How does a small protein hold on to a sheet of β-strands, where oily side chains lie next to charged ones? Covering the oily groups frees water, but burying a charge without a partner is costly. Our target, an ester cyclase from an unclassified Salinibacterium, posed that problem to a 70-residue helical minibinder.

The target: MNARENFERSIEALNRHDMEAFASSYAPDTLVYDPQNAETLRNRDAVEKDITEFMRAFPDARFEIIDLLGDEHTAAGRFQMTGTHQGPMVTPDGEIPATGKTVTTEFGVFSRVNDDGEVVEEHRFYNPADLLAQVGVKQLQLG

The starting binder: MTVLEFFKELIEYFKFLKENDINGKLADEIKELKDIMLDFAMNFTDPEIVAQTQERYKKLKEKVKEKLNS

Structure prediction before any mutation:
């Protein structure tokens, strides 16, 4: 499975809300970086926990691929998420209780895969201020 | 340079800046690179934005080079 096909399969798993299937798209010792935040996910279990927390915040989340380029071992993707903030949303500064707001946000991703097509390194890109503004939280940097 | 190659270059340069950021001296440049990477990641199919991010990246590399050589 090439990197493009692995990305498509992972989005399909997200749309089924199958967190274990989503995490299986990652190698056991995968590294997932978020340059906008200081967090690094350091294995498949961390990937599964992270998406489980996200789906708890947005239990109706849906994902649509916008752009996808890939070769045998790398993929660059963009996708849109739409969901309703119906559970605690985890941020570096704590949890934000459900607001009931509907959000639409975009994510960019760059991934490298092993010969089995599993992600070994991934970089995630998004604008956290935009998501927080949509749920009614502003002034994140001002505390 | 392809989209995938430029992504890889941006990521390697980010690692380079983090490794050379002694006492926070490259904090502004790291922030600018994060902004470039985000703009590129969200717009890699738009040729005008791709060109803009490549030019911003080129200027950033010159600023870092001058800073590390001064």
């Amino acid at each position: 499975m090439n990197a493009r096909e692995n990305f498509e399969r992972s989005i399909e798993a997200l749309n089924r809300h199958d967190m274990e299937a989503f995490a299986s798209s990652y190698a056991p010792d995968t590294l997932v970086y978020d340059p906008q935040n200081a967090e690094t996910l350091r294995n498949r279990d961390a990937v599964e926990k992270d998406i489980t927390e996200f789906m708890r915040a947005f239990p109706d989340a849906r994902f649509e691929i916008i752009d996808l380029l890939g070769d045998e071992h790398t993929a660059a993707g963009r996708f849109q998420m739409t969901g309703t903030h119906q559970g605690p949303m985890v941020t570096p500064d704590g949890e934000i209780p459900a607001t009931g707001k509907t959000v639409t946000t975009e994510f960019g991703v760059f991934s490298r895969v092993n010969d089995d097509g599993e992600v070994v390194e991934e970089h995630r890109f998004y604008n956290p201020a935009d998501l927080l503004a949509q749920v009614g939280v502003k002034q994140l940097q001002l505390g | 340079m392809t989209v995938l190659e430029f992504f890889k270059e941006l990521i390697e340069y980010f690692k380079f800046l983090k490794e050379n950021d002694i006492n926070g001296k490259l904090a502004d440049e790291i922030k600018e690179l994060k902004d470039i990477m985000l703009d590129f990641a969200m717009n890699f199919t738009d040729p005008e934005i791709v060109a803009q991010t490549q030019e911003r990246y080129k200027k950033l590399k010159e600023k870092v080079k001058e800073k590390l050589n001064s």

Every structure and binding effect here came from computation, and none from measurement. Each mutant was built on the best design so far, the incumbent, and compared with it. Mutated residues always belonged to the binder, and the residues they touched to the target.

## Mutant 1

We began with Lys15 to Met and Phe44 to Tyr. Lys15 had formed a salt bridge with the target's Glu121, while Phe44, in a loop, lay against Asp67, Leu69, Ala76, Gly77 and Arg78. The pair was annotated as sharply lowering predicted affinity. Tyr44 hydrogen-bonded to Asp67 but left Ala76 and Gly77, and methionine could not keep the salt bridge. Either loss may have mattered.

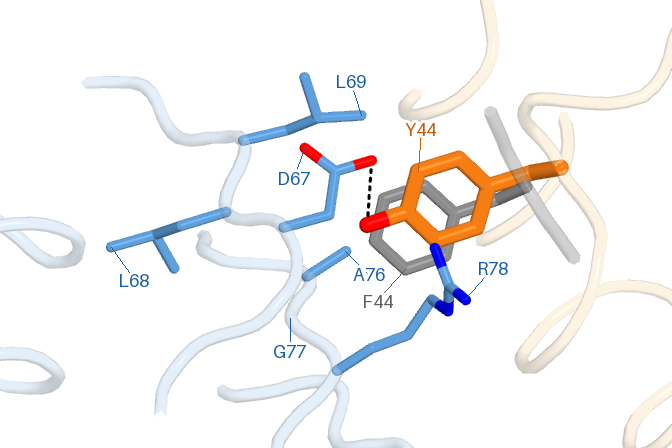
Phe44 to Tyr near Asp67, Leu69 and Arg78, with the old side chain gray, the new one orange and target residues blue. The close-ups each come from a single predicted structure, whose polar contacts are dashed; the text counts only contacts that most of the models share.

## Mutant 2

Next came Lys8 to Thr, Ile11 to Phe, Lys34 to Tyr and Tyr57 to Phe. Ile11 had rested on the target's Phe110 and His123, Lys8 grazed Phe110, and the others had no steady partner. Scoring suggested poorer binding. Phe11 added Tyr33 and Glu121, and Tyr34 reached Phe125, but the binder's loop lost contact with Gly77 and Arg78. Gains at one end perhaps unseated the other.

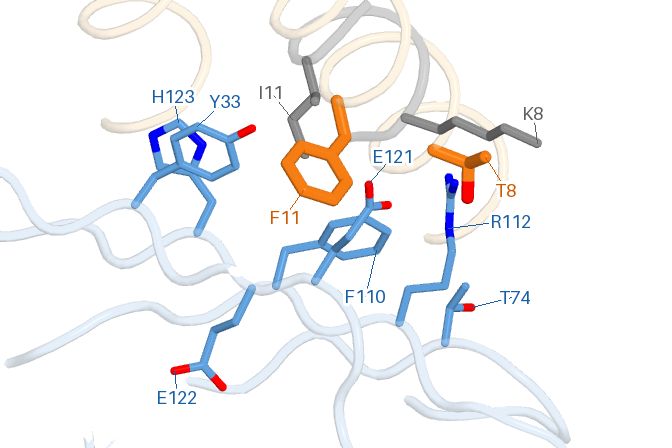
Ile11 to Phe and Lys8 to Thr near Tyr33, Phe110 and His123.

## Mutant 3

Ile11 to Phe returned with Val3 to Asp, at a position that had touched the target's Leu69. This mutant was flagged as probably far looser than the incumbent. No reliable pose emerged, although a carboxylate against leucine was a plausible liability.

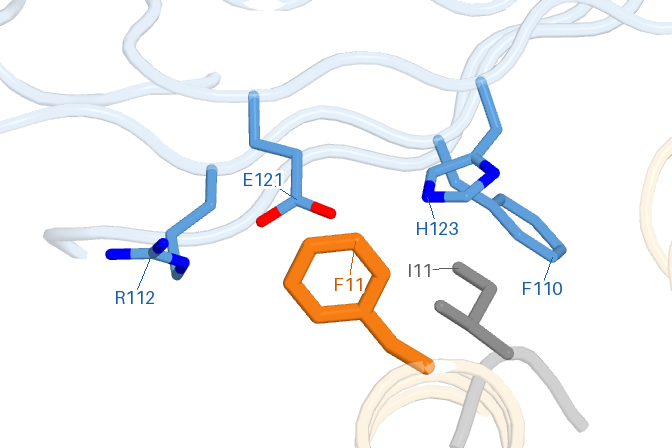
Ile11 to Phe near Phe110 and His123.

## Mutant 4

Lys8 to Leu replaced a residue that grazed Phe110, and Phe44 to Lys replaced the ring over Leu69 and Ala76. Swapping these in was predicted to leave a much weaker binder. The pose changed, with Leu8 on the target's Arg78 and Lys44 by His123 and Phe125. The ring had possibly anchored the original orientation.

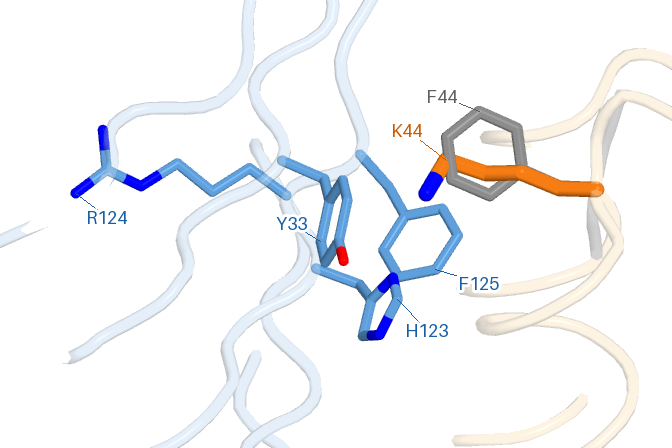
Phe44 to Lys near His123 and Phe125, with the old binder laid onto the new pose.

## Mutant 5

Here we had Lys15 to Tyr, Lys34 to His and Thr45 to Ser. Lys15 had paired with Glu121, Thr45 hydrogen-bonded to Asp67, and Lys34 had no steady partner. The model said the interface stayed about as strong. Tyr15 hydrogen-bonded to Glu121 and His123, apparently standing in for the salt bridge, and Ser45 kept the bond to Asp67. The incumbent stayed.

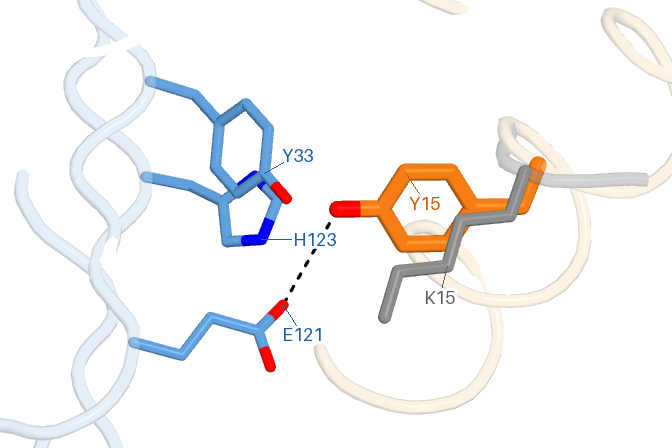
Lys15 to Tyr near Glu121 and His123.

## Mutant 6

This mutant combined Ile11 to Phe, Phe14 to Leu, Lys15 to Arg and Lys34 to Glu. Only Ile11, on Phe110 and His123, and Lys15, on Glu121, had held steady contacts. There was reason to expect roughly unchanged binding. Yet the pose differed: Phe11 moved to Leu69 and Ala76, and Arg15 paired with Asp67. The tie, which left the incumbent in place, therefore said little about the original contacts.

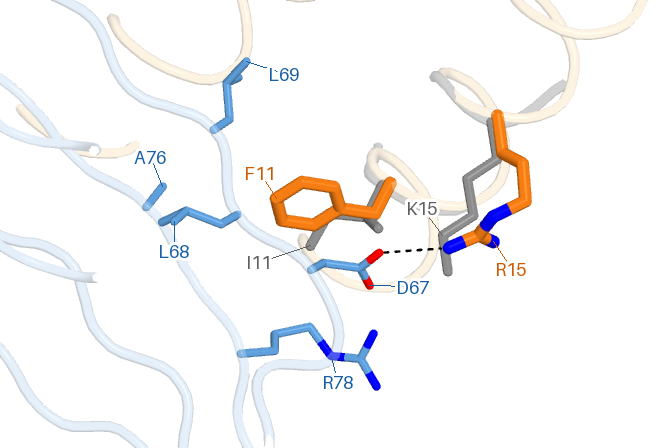
Ile11 to Phe and Lys15 to Arg near Asp67, Leu69 and Ala76, with the old binder laid onto the new pose.

## Mutant 7

Then came Val3 to Ile, Ile11 to Tyr and Lys34 to Asn. Val3 had touched Leu69, Ile11 had touched Phe110 and His123, and Lys34 was free. The annotation was a steep fall in predicted affinity. Ile3 kept Leu69, but Tyr11 left Phe110 and the binder's loop again lost contacts. A ring at position 11 seemed awkward in this pose.

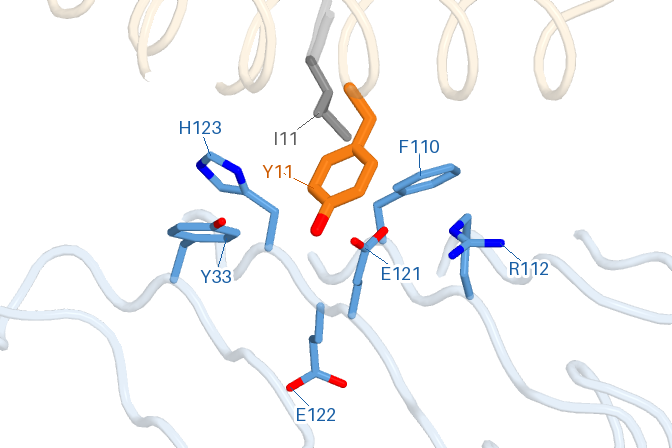
Ile11 to Tyr near Phe110, Glu121 and His123.

## Mutant 8

Phe14 to Ile changed a residue without steady contacts, while Met42 to Glu changed one that lay on the target's Glu106 and Phe107 and made a backbone hydrogen bond to Arg78. Scoring suggested far poorer binding. No dependable pose was found; repulsion from Glu106 was one possible cause.

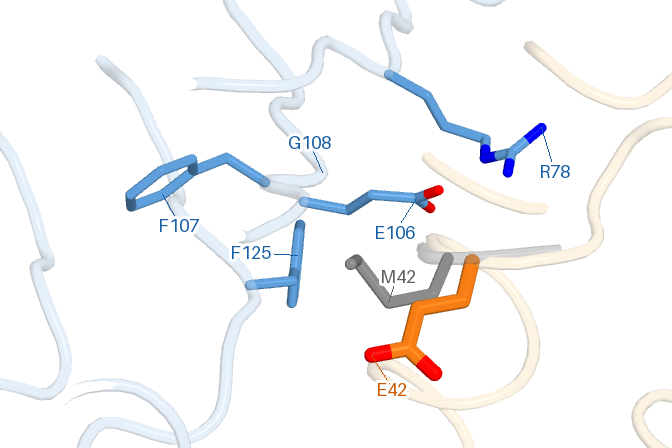
Met42 to Glu near Arg78, Glu106 and Phe107.

## Mutant 9

Leu4 to Ile and Phe7 to Leu both fell in the first helix. Leu4 had touched Gly70, Asp71, Ala75 and Ala76, and Phe7 had touched Ala76, Phe110 and Phe125. The pair was flagged as probably tighter, and became the incumbent. Ile4 reached Leu69, and Leu7 settled on Thr74 through Ala76 and on Phe110. The binder's Lys8 gained a salt bridge to Asp71, and its Phe14 met Tyr33 and His123. Less bulk may have let the helix seat better.

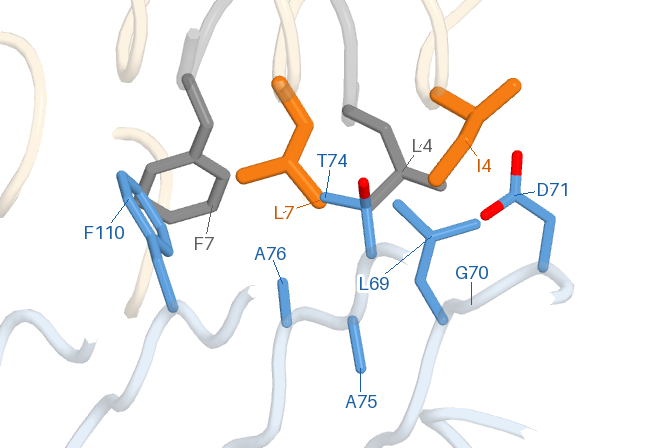
Leu4 to Ile and Phe7 to Leu near Leu69, Ala76 and Phe110.

## Mutant 10

On that background came Leu10 to Ser, Met37 to Arg and Thr45 to Tyr. Leu10 had brushed Phe110, Met37 lay on Phe110, His123 and Phe125, and Thr45 touched Asp67. These swaps were expected to leave a far weaker binder. Their contacts largely survived, and Arg37 even hydrogen-bonded to His123, but burying its charge among rings may have been expensive.

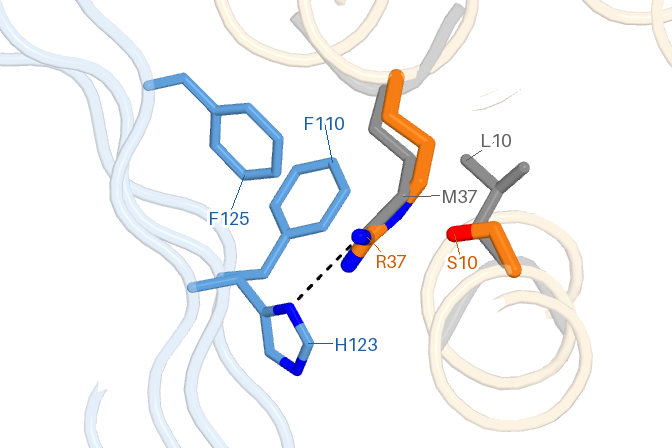
Met37 to Arg and Leu10 to Ser near Phe110, His123 and Phe125.

## Mutant 11

The mutations were Ile4 to Trp, Lys8 to Tyr, Ala41 to Ser and Met42 to Glu. Ile4 had touched Leu69 through Asp71, Lys8 paired with Asp71, Ala41 sat on Phe110 and Phe125, and Met42 met Arg78, Glu106 and Phe107. The model said the interface weakened greatly. Without a trustworthy pose, added bulk, added polarity and the missing salt bridge all remained suspects.

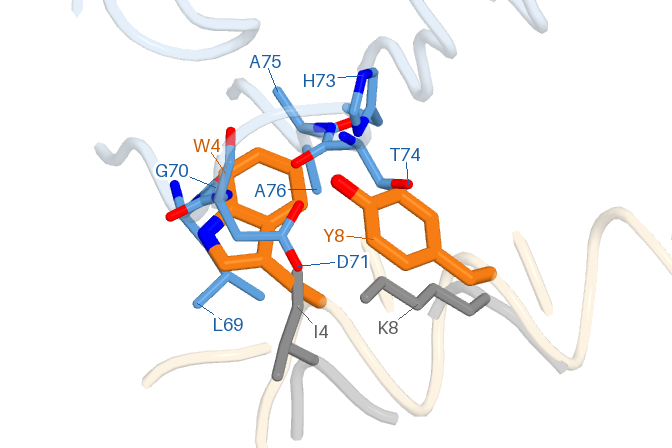
Ile4 to Trp and Lys8 to Tyr near Leu69, Asp71 and Thr74, with the mutant laid onto the earlier pose.

## Mutant 12

Next were Lys34 to Arg, Met42 to Phe and Phe44 to Thr. Lys34 had skimmed Phe125, Met42 lay by Arg78, Glu106 and Phe107, and Phe44 covered Asp67 through Leu69 and Ala76. There was reason to expect weaker binding. Arg34 hydrogen-bonded to the backbone of Arg124 and Phe42 added Gly108 and Phe125, but Thr44 kept only Leu69. The shrunken loop contact probably outweighed those gains.

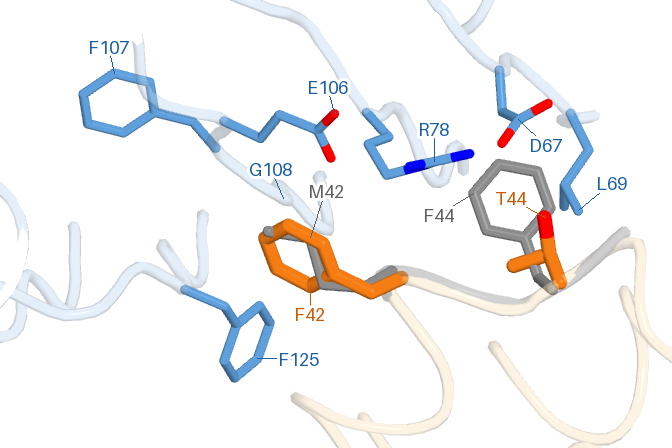
Met42 to Phe and Phe44 to Thr near Leu69, Phe107 and Phe125.

## Mutant 13

This mutant carried Ile4 to Tyr, Leu7 to Ile, Leu10 to Val and Phe44 to Trp. Ile4 and Phe44 had flanked the target's Leu69, while Leu7 touched Phe110 and Leu10 grazed it. The set was annotated as greatly reducing predicted affinity. No pose was convincing, so crowding by the larger rings was only a guess.

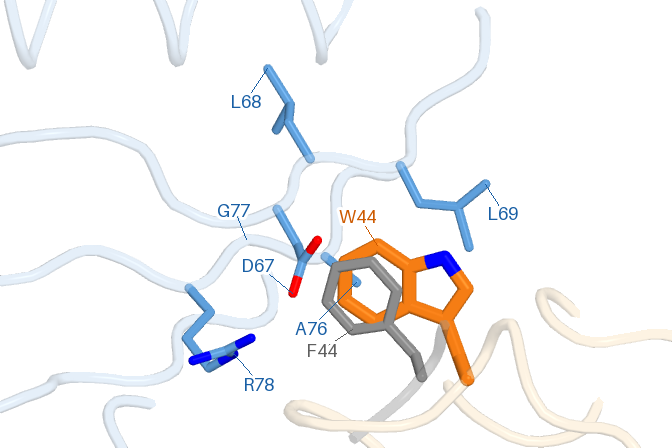
Phe44 to Trp near Asp67, Leu69 and Ala76.

## Mutant 14

Ala41 to Ser and Met42 to Lys altered neighbors that had rested on Phe110 and Phe125, and on Arg78, Glu106 and Phe107, respectively. Scoring suggested much poorer binding. Ser41 kept its partners, but Lys42 made only a backbone hydrogen bond to Arg78. Since glutamate had also fared badly, position 42 seemed to need nonpolar packing more than either charge.

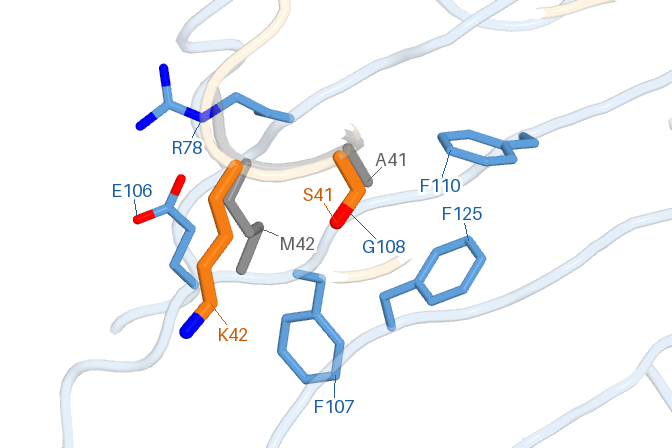
Ala41 to Ser and Met42 to Lys near Arg78, Glu106 and Phe125.

## Mutant 15

Ile11 to Met and Lys34 to Gln accompanied Met42 to Phe. Ile11 had touched Phe110, Lys34 skimmed Phe125, and Met42 met Arg78, Glu106 and Phe107. This mutant was flagged as probably tighter, and took over as incumbent. Met11 extended to Ser111 and Glu121, Gln34 changed little, and Phe42 added Phe125. Broader packing likely helped, this time with the binder's Phe44 retained.

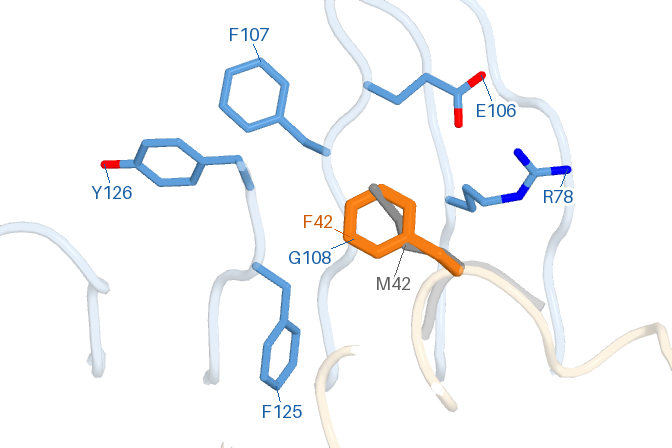
Met42 to Phe near Arg78, Phe107 and Phe125.

## Mutant 16

Asp28 to Glu and Lys65 to Glu changed residues with no steady hold on the target. Swapping them in was predicted to leave an equally good binder. Neither glutamate found a partner, which presumably explained the tie, and neither was kept.

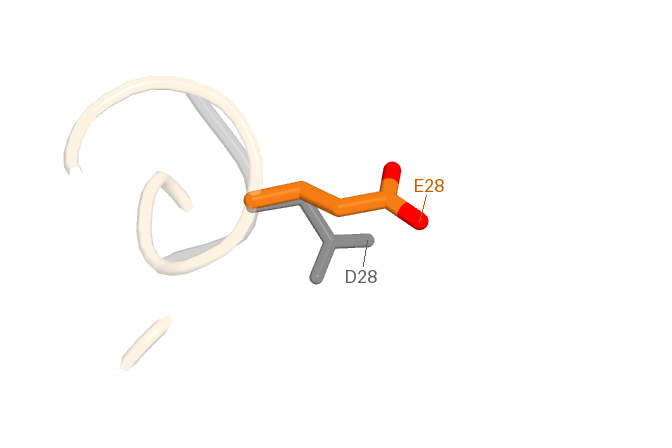
Asp28 to Glu, with no target residue close enough to draw.

## Mutant 17

Asp21 to Asn lay away from the interface, whereas Leu38 to His replaced a contact with Phe125. The model said binding strength was about the same. His38 kept Phe125 and added Tyr126, so this position seemed to tolerate some polarity. The incumbent stood.

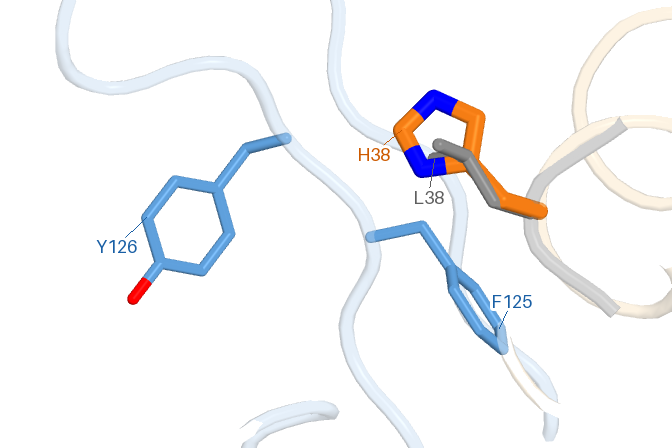
Leu38 to His near Phe125 and Tyr126.

## Mutant 18

Here came Leu7 to Ala, Lys15 to Arg, Lys18 to Glu and Ala41 to Ile. Leu7 had covered Thr74 through Ala76 and Phe110, Lys15 paired with Glu121 near Arg112, Lys18 was free, and Ala41 touched Phe110 and Phe125. There was reason to expect stronger binding, and this became the incumbent. Ala7 kept only Phe110 while Ile41 spread onto Ala76, Gly108 and Val109, perhaps a trade of bulk between helices. Arg15 kept the salt bridge, and Glu18 hydrogen-bonded to Tyr33. No mutation could be credited alone.

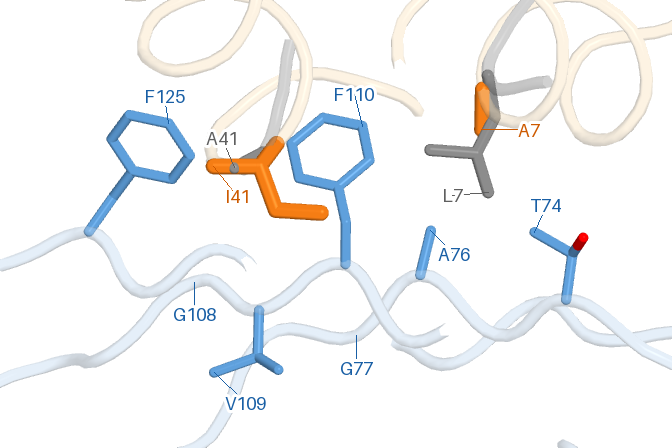
Ala41 to Ile and Leu7 to Ala near Ala76, Gly108 and Phe110.

## Mutant 19

This mutant had Leu10 to Phe, Phe14 to Asn and Phe42 to Tyr. Leu10 had touched Phe110, Phe14 lay on Tyr33 and His123, and Phe42 spanned Arg78, Glu106 through Gly108, and Phe125. It was annotated as markedly lowering predicted affinity. Phe10 gained His123 and Phe125, but Asn14 lost Tyr33, and Tyr42 exchanged most of its packing for hydrogen bonds to the target's backbone. Those bonds apparently could not repay the losses.

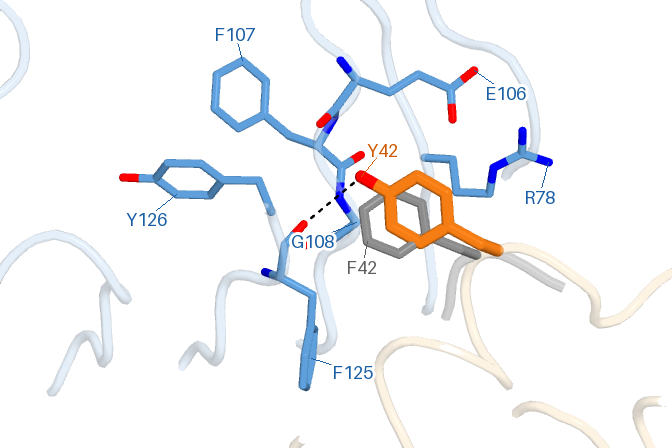
Phe42 to Tyr near Glu106, Phe107 and Phe125.

## What the target wanted

The best design was mutant 18, which also carried the mutations of mutants 9 and 15. It had a confidently modelled interface and was predicted to bind far better than the start.

Its sequence: MTVIEFAKELMEYFRFLEENDINGKLADEIKELQDIMLDFIFNFTDPEIVAQTQERYKKLKEKVKEKLNS

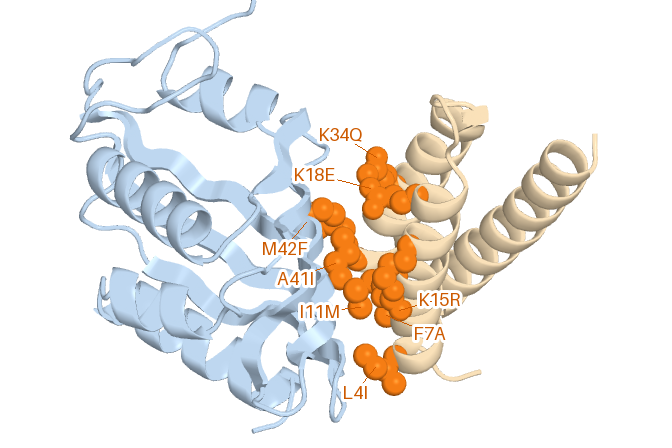
The final complex, with the target pale blue, the binder pale orange and side chains that differ from the start as orange spheres.

The predictions favored a nonpolar center over the target's Phe110, His123 and Phe125, supplied by the binder's Met11, Phe14, Met37, Ile41 and Phe42, with a small residue at position 7 alongside Ile41. Near the target's Leu69, they favored compact aliphatic residues at binder positions 3 and 4, and phenylalanine at 44. At the rim they favored polar partners: Lys8 for the target's Asp71, Arg15 for its Glu121, and Glu18 for its Tyr33.

Although mutations always came in groups, the predictions argued against charge at binder positions 3, 37 and 42, large rings at 4 and 11, serine at 41, tyrosine at 42, and every replacement tried for Phe44.